User: A histidine sits on a helix, with two lysines close by, in the HPt domain-containing protein from Bacteroidota. What does a nanobody need to fit this site?

Target: MESTYKHIDLTYVTEIADGNNDLIRELVTIFKSQVIEYRAEFYLHLNNENWESLGALAHKAKSSVAVMGIKILAADLKRLELLAREAKDISVYPEIVKSFDIITNEAVVELDDYVSKLD

Starting nanobody: QVQLVESGGGLVQAGGSLRLSCAASRSIRAMLYAGWYRQAPGKQRELVADILSDDSTNYADSVKGRFTIARDNAKNTAYLQMNSLKPEDTAVYYCNALLLGDTADDLWGQGTQVTVSS

Predicted structure:
């Protein structure tokens, strides 16, 4: 039985790295840096009520989490992207951003575990 | 060290067209993300268009129907076709890409000026 992570699915990453574990390590390092930056920007856009920028960030962050196979966040960020472009249901935006914050922290723990097991 | 090389900017009359290119300086395995951003003087940088690893695209409302993003994996290049240009499109255009080659790199290009005269 393979180990199954709660959030991440690295099938895509392992396919594109094609056996190069150093590339996987580098992609994880980039992801960790991206999510730190995205969290700060998400809260900034929320506080400034800059909905167009919030939606654009959600779209870009969706790309990053999709590469790591974090399906729940990819869906939530797609929803945030669409809602923010129309400034609809604004009261749910903090919930989605908080979910991004929490789940990416948990995903980083899983990624560190995965990387620790690479040759 | 891999870099993003932007080209295709310049001066064009309103209603005209330009095609921007954003090319990896070396052969790469994949361009996992490519996005075009623009910044006009005194304004914040804004997303214009991007393309994800699954080929899904997003466009700013101000450019929908006029601009098209595409990626040519064989040439390690992303393109922004800009049609029906307006003076409001005048800005420095930057590409951002996540490149997977011998290394993984999240890079910004140097910027290319687009000026649309009325």
């Amino acid at each position: 039985m393979e180990s199954t992570y709660k959030h991440i699915d690295l099938t895509y990453v392992t396919e594109i790295a094609d056996g190069n574990n150093d590339l996987i390590r580098e992609l994880v390092t980039i992801f960790k840096s991206q999510v730190i930056e995205y969290r700060a920007e998400f809260y900034l856009h929320l506080n400034n009520e800059n909905w167009e920028s919030l939606g654009a960030l959600a779209h870009k962050a969706k790309s990053s989490v999709a590469v790591m196979g974090i399906k729940i966040l990819a869906a939530d960020l797609k929803r945030l992207e669409l809602l923010a472009r129309e400034a609809k249901d604004i009261s749910v935006y903090p919930e989605i951003v908080k979910s991004f914050d929490i789940i990416t922290n948990e995903a980083v723990v899983e990624l560190d575990d995965y990387v620790s097991k690479l040759d | 060290q891999v870099q993003l090389v932007e080209s295709g900017g310049g001066l064009v009359q309103a209603g005209g067209s330009l095609r921007l290119s954003c090319a990896a300086s070396r052969s790469i395995r994949a361009m996992l993300y490519a996005g075009w951003y623009r910044q006009a003087p005194g304004k914040q940088r804004e997303l214009v268009a991007d393309i994800l690893s699954d080929d899904s695209t997003n466009y700013a409302d101000s450019v929908k129907g006029r601009f098209t993003i595409a990626r040519d994996n064989a040439k390690n290049t992303a393109y922004l076709q800009m049609n029906s240009l307006k003076p409001e499109d005048t800005a420095v255009y930057y590409c951002n890409a996540l490149l997977l080659g011998d290394t993984a790199d999240d890079l910004w290009g140097q910027g290319t000026q687009v000026t649309v005269s009325s």

Expert: The structures and binding outcomes here are all computed predictions, not measurements. Numbering runs sequentially along each chain and follows no antibody scheme.

User: What happens with the binder's Tyr33 to Glu in CDR1, plus Thr103 to Arg in CDR3?

Expert: This mutant is predicted to bind far more weakly. In the parent sequence, Tyr33 rests against target Lys60 and Thr103 against target Glu26. The new charges look complementary, yet no reliable binding arrangement emerges, and the blame cannot be divided between the mutations.

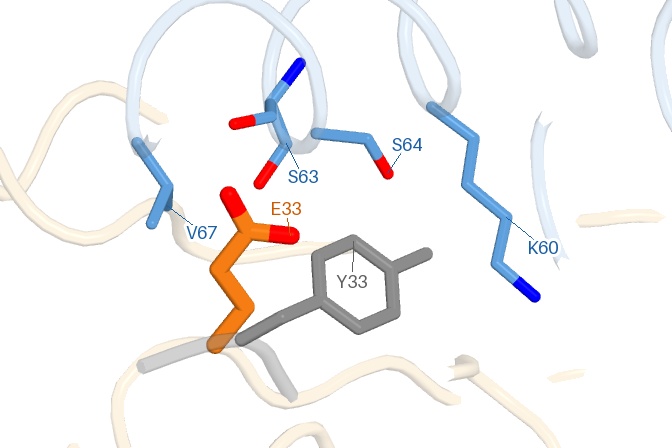
Tyr33 to Glu, overlaid on the parent's pose, with the old side chain gray, the new one orange, and target Lys60, Ser63 and Val67 blue. The close-ups each come from a single predicted structure, whose polar contacts are dashed; some don't hold up in repeat predictions, and the text doesn't count them.

User: And Leu32 to Gly, in CDR1?

Expert: The calculation strongly disfavors it. Leu32 lies against target Tyr12 and Ile16, whereas the mutant cannot be placed with confidence. Glycine probably gives up that hydrophobic cover and loosens the loop.

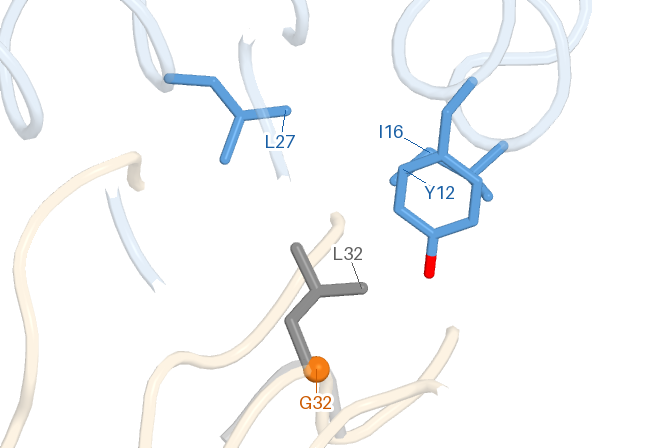
Leu32 to Gly on the parent's pose, beside target Tyr12, Ile16 and Leu27.

User: What about Ser53 to Asp with Asn58 to Gly, both in CDR2?

Expert: Together they are predicted to stabilize the complex greatly, and both enter the parent sequence. Ser53 only grazes target Tyr12, while Asp53 hydrogen-bonds to it, a natural role for a carboxylate near a hydroxyl. Gly58 gives up most of Asn58's contact with target His59, and binder Leu32 comes off Tyr12. The new bond may explain the gain, but the two effects are not separated.

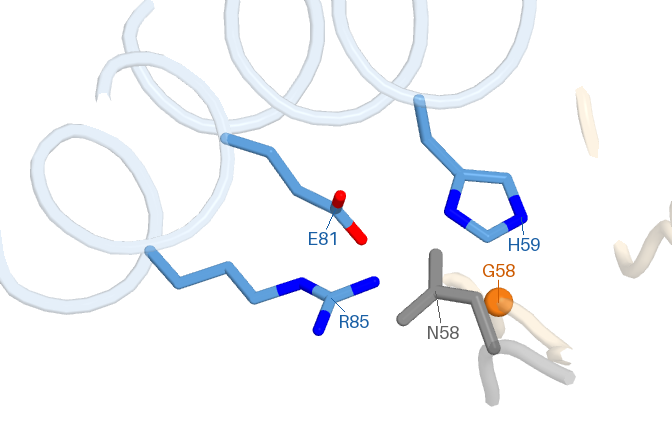
Asn58 to Gly, with target His59, Glu81 and Arg85.

User: How does Ala104 to Arg in CDR3 fare?

Expert: Much weaker binding is predicted. Ala104 sits against target Leu27 and hydrogen-bonds through its backbone to target Glu26. With arginine there is no dependable pose, perhaps because so long a side chain lacks room.

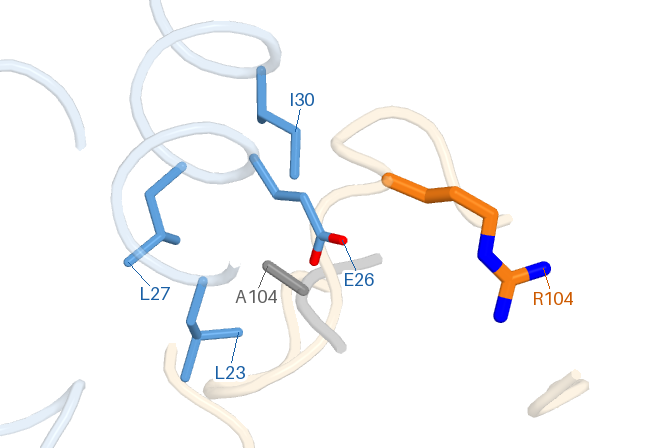
Ala104 to Arg on the parent's pose, near target Glu26, Leu27 and Ile30.

User: And Ala104 to Pro?

Expert: It is predicted to destabilize the complex severely, leaving the binder's placement uncertain. Proline has no backbone amide hydrogen and restricts loop shape, either of which could cost the bond to target Glu26.

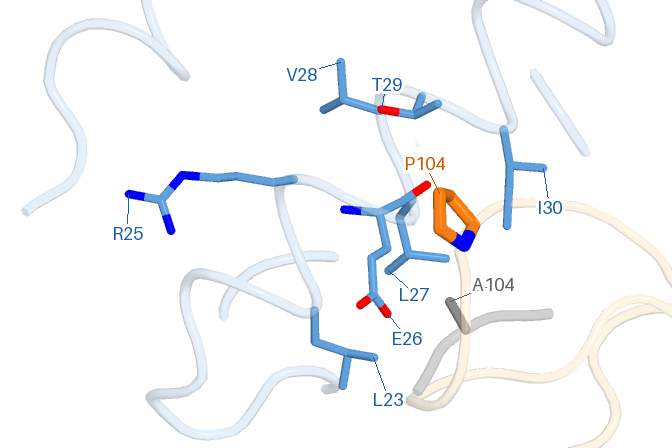
Ala104 to Pro on the parent's pose, alongside target Leu23, Glu26 and Leu27.

User: What of Asp50 to Leu in CDR2 with Asp102 to Tyr in CDR3?

Expert: The pair is heavily disfavored by the calculation and yields no trustworthy complex. Asp50 hydrogen-bonds to target His59, which leucine's side chain cannot do, while Asp102 merely brushes target Asn20 and Leu23. The lost bond is a plausible cause, though the bulky tyrosine may contribute.

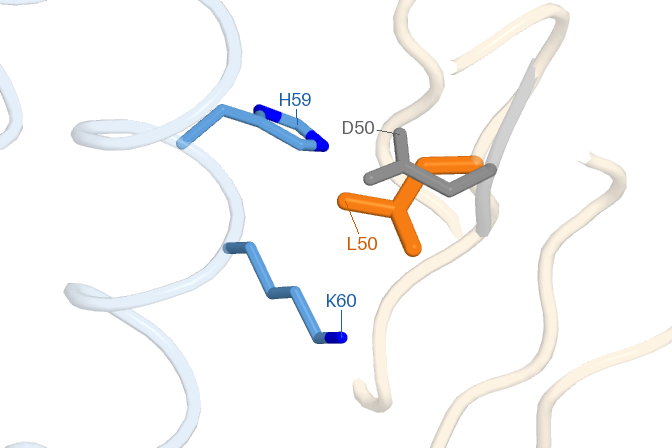
Asp50 to Leu on the parent's pose, with target His59 and Lys60.

User: What does Asp53 to Phe do?

Expert: The mutant is predicted to bind much more weakly. The ring contacts target Tyr12, Ala66 and Val67, but the hydrogen bond to Tyr12 disappears. Binder Arg29 also loses its bonds to the backbone of target Ile16 and Ala17, settling against Leu23. Added nonpolar contact apparently cannot replace these polar links.

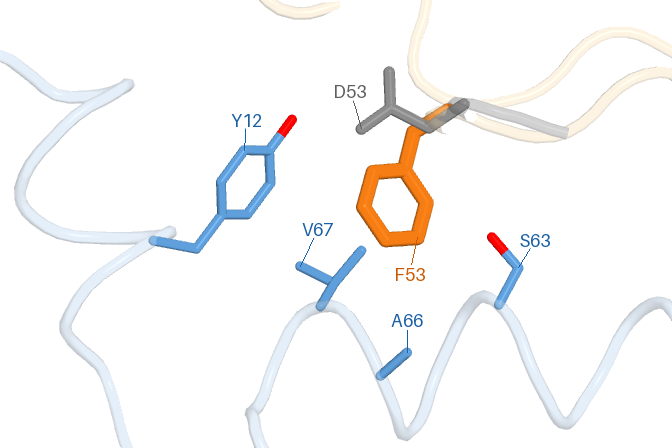
Asp53 to Phe, among target Tyr12, Ala66 and Val67.

User: And Gly58 to Arg, in CDR2?

Expert: The calculation favors it, so Arg58 joins the parent sequence. Where glycine hardly reaches the target, arginine lies along its Gly55, Ala56 and His59 and forms a salt bridge with its Glu81. These gains seem to outweigh the nearby positive charge of target Arg85.

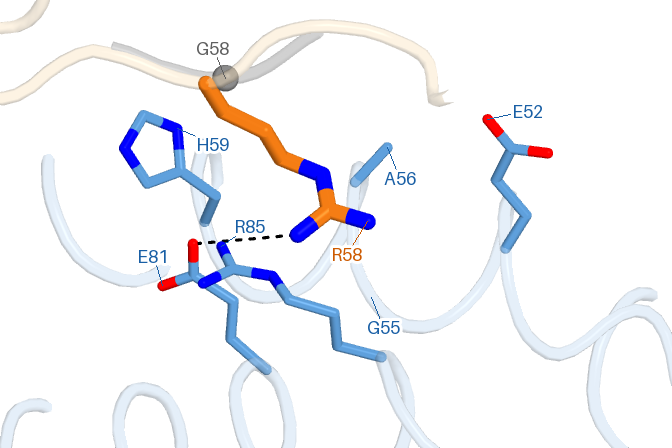
Gly58 to Arg, with target Gly55, Ala56, His59, Glu81 and Arg85.

User: How about Ser56 to Asp in the same loop?

Expert: Tighter binding is predicted, and this mutation is carried forward. Serine just skims target His59, whereas aspartate hydrogen-bonds to it and forms salt bridges with target Lys62 and Lys78. Matching that positive patch probably explains the gain, even though binder Asp61 no longer packs against target Glu52.

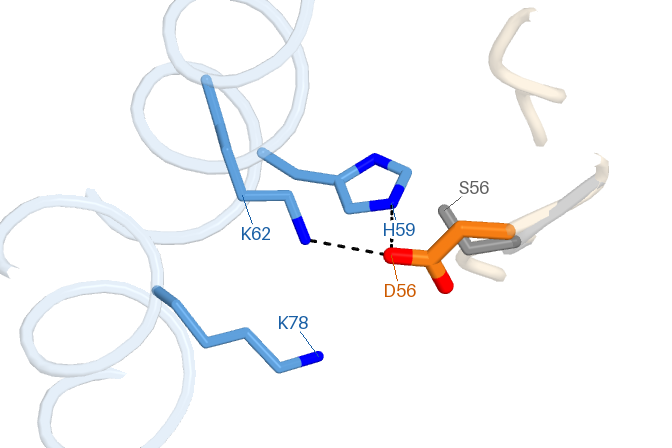
Ser56 to Asp, with target His59, Lys62 and Lys78.

User: What comes of Thr103 to Tyr, in CDR3?

Expert: Predicted binding is about the same, so threonine stays. Both side chains lean on target Glu26, and the larger ring finds no additional partner.

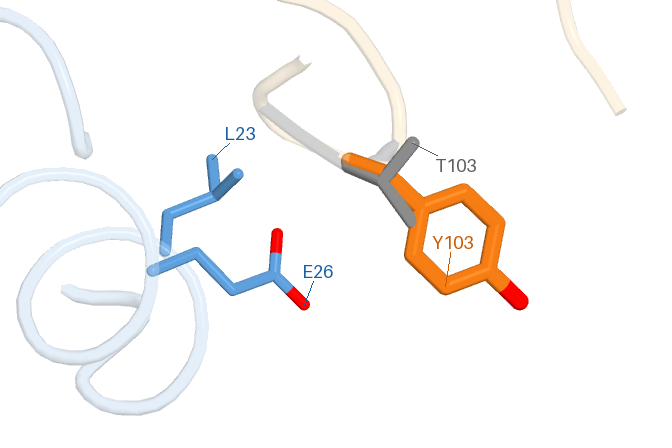
Thr103 to Tyr, beside target Leu23 and Glu26.

User: And Tyr33 to Gln together with Ala104 to Tyr?

Expert: They are predicted to destabilize the complex greatly. The parent's contacts with target Lys60, Glu26 and Leu27 give way to an unresolved pose. Crowding at binder position 104 would agree with the arginine mutant there, but losing the Tyr33 ring could also matter.

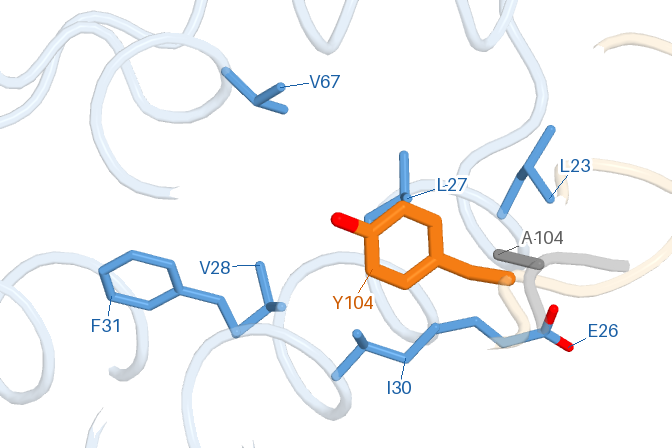
Ala104 to Tyr on the parent's pose, among target Glu26, Leu27, Ile30 and Phe31.

User: What about Leu52 to Phe, in CDR2?

Expert: This one is strongly disfavored by the calculation. Leu52 nestles against target His59 and Ser63, but the mutant docks differently, with Phe52 on target Lys78 and Arg79. The ring may be too bulky for the original spot.

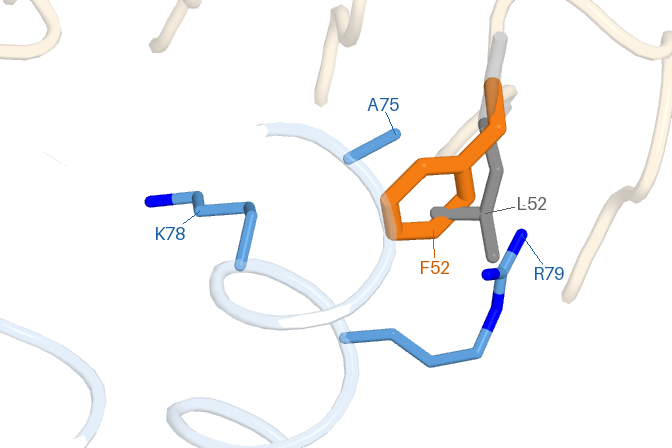
Leu52 to Phe, with the parent overlaid on the new pose near target Ala75, Lys78 and Arg79.

User: And Leu32 to Phe in CDR1 with Tyr59 to Phe in CDR2?

Expert: The calculation sees little difference, and neither is kept. Phe32 retains leucine's contact with target Ile16 and adds target Tyr12, Leu27 and Val67, plus a backbone hydrogen bond to Ser63. Binder Arg29 gains contact with target Leu23, while Phe59 loses the backbone bond to target Arg85. Gains and losses may cancel.

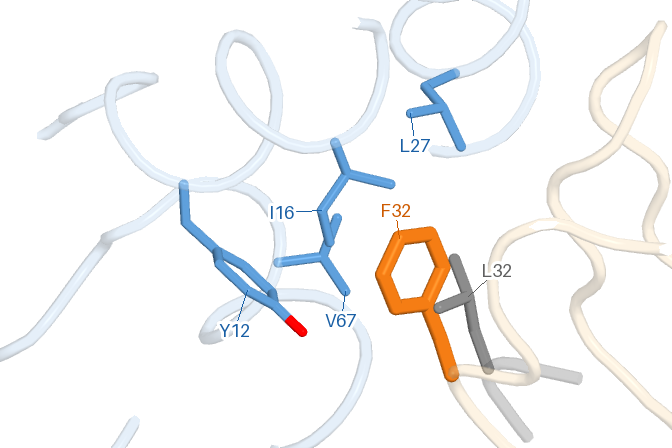
Leu32 to Phe, among target Tyr12, Ile16, Leu27 and Val67.

User: What does Tyr59 to Asp do?

Expert: Predicted stability is essentially unchanged, and the parent sequence stands. The bond to target Arg85 survives, presumably because it uses the binder's backbone. Binder Tyr37 gains a hydrogen bond to target Lys60, binder Asp56 packs against target His59, and binder Lys64 is no longer near Arg85. The contacts do not explain why this brings no benefit.

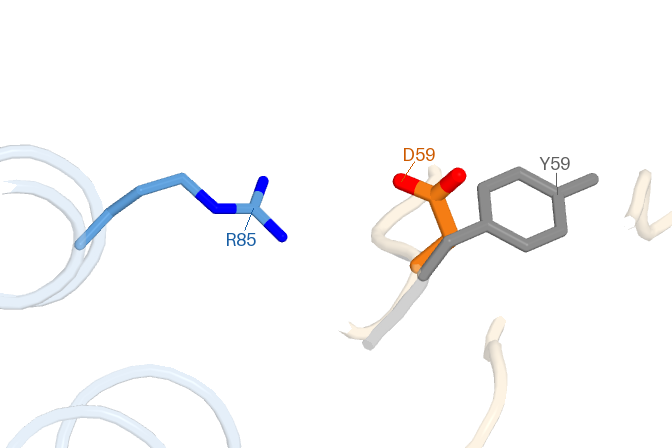
Tyr59 to Asp, next to target Arg85.

User: How does Arg58 to His compare?

Expert: It is predicted to bind about equally well, and arginine remains. Histidine still touches target Ala56 and His59, and trades the salt bridge with target Glu81 for packing and a hydrogen bond. Covering this surface and reaching Glu81 may matter more than charge.

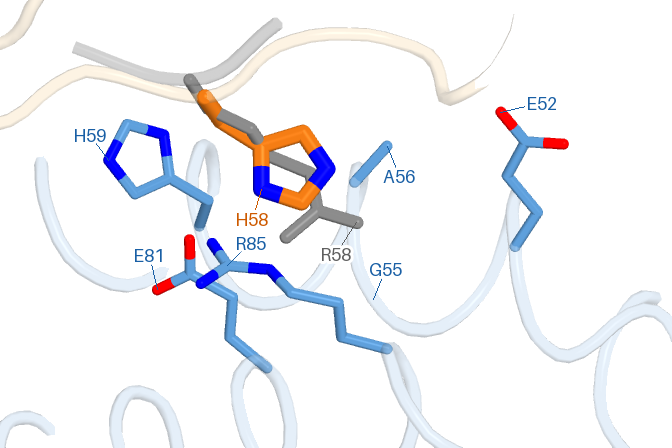
Arg58 to His, with target Ala56, His59, Glu81 and Arg85.

User: And Thr103 to Ser?

Expert: The calculation is indifferent, so threonine is retained. Serine only brushes target Leu23 and Glu26, and binder Asp56 loses its hydrogen bond to target His59. Threonine's firmer contact with Glu26 appears to contribute little.

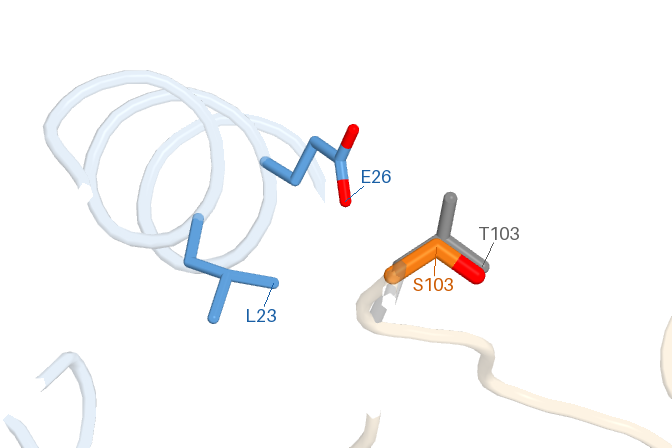
Thr103 to Ser, near target Leu23 and Glu26.

User: Which design comes out best overall?

Expert: The one carrying Ser53 to Asp, Ser56 to Asp and Asn58 to Arg, all in CDR2. It is predicted to bind far more tightly than the starting nanobody, with a confidently modelled interface.

Its sequence: QVQLVESGGGLVQAGGSLRLSCAASRSIRAMLYAGWYRQAPGKQRELVADILDDDDTRYADSVKGRFTIARDNAKNTAYLQMNSLKPEDTAVYYCNALLLGDTADDLWGQGTQVTVSS

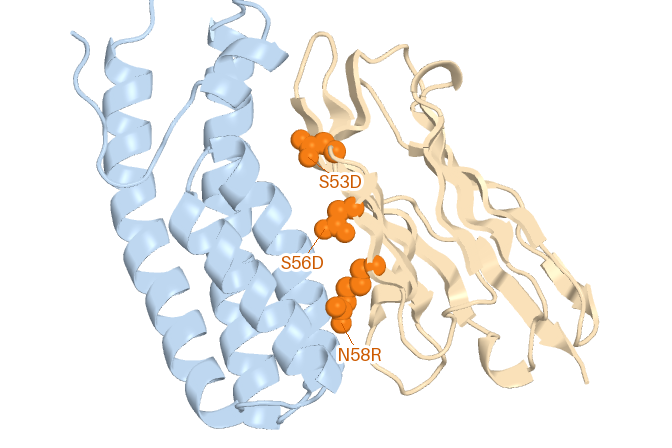
The whole final complex, with the target pale blue, the binder pale orange, and side chains that differ from the start as orange spheres.

User: So what does this target want from a binder?

Expert: The predictions favor a polar CDR2 built around target His59. That means Asp56 facing target Lys62 and Lys78, Asp53 bonding to target Tyr12, and arginine or histidine at binder position 58 reaching target Glu81. They also favor leucine at binder position 52, a sizeable hydrophobic residue at 32, and a small alanine at 104. Binder Tyr33 and Asp50 look worth keeping, though that evidence comes only from double mutants. Binder Leu98 and Leu100 cover hydrophobic target residues but are untested, while positions 59 and 103 tolerate some variety.

The changes to avoid, by these predictions, are glycine at 32, phenylalanine at 52 or 53, and bulk or proline at 104.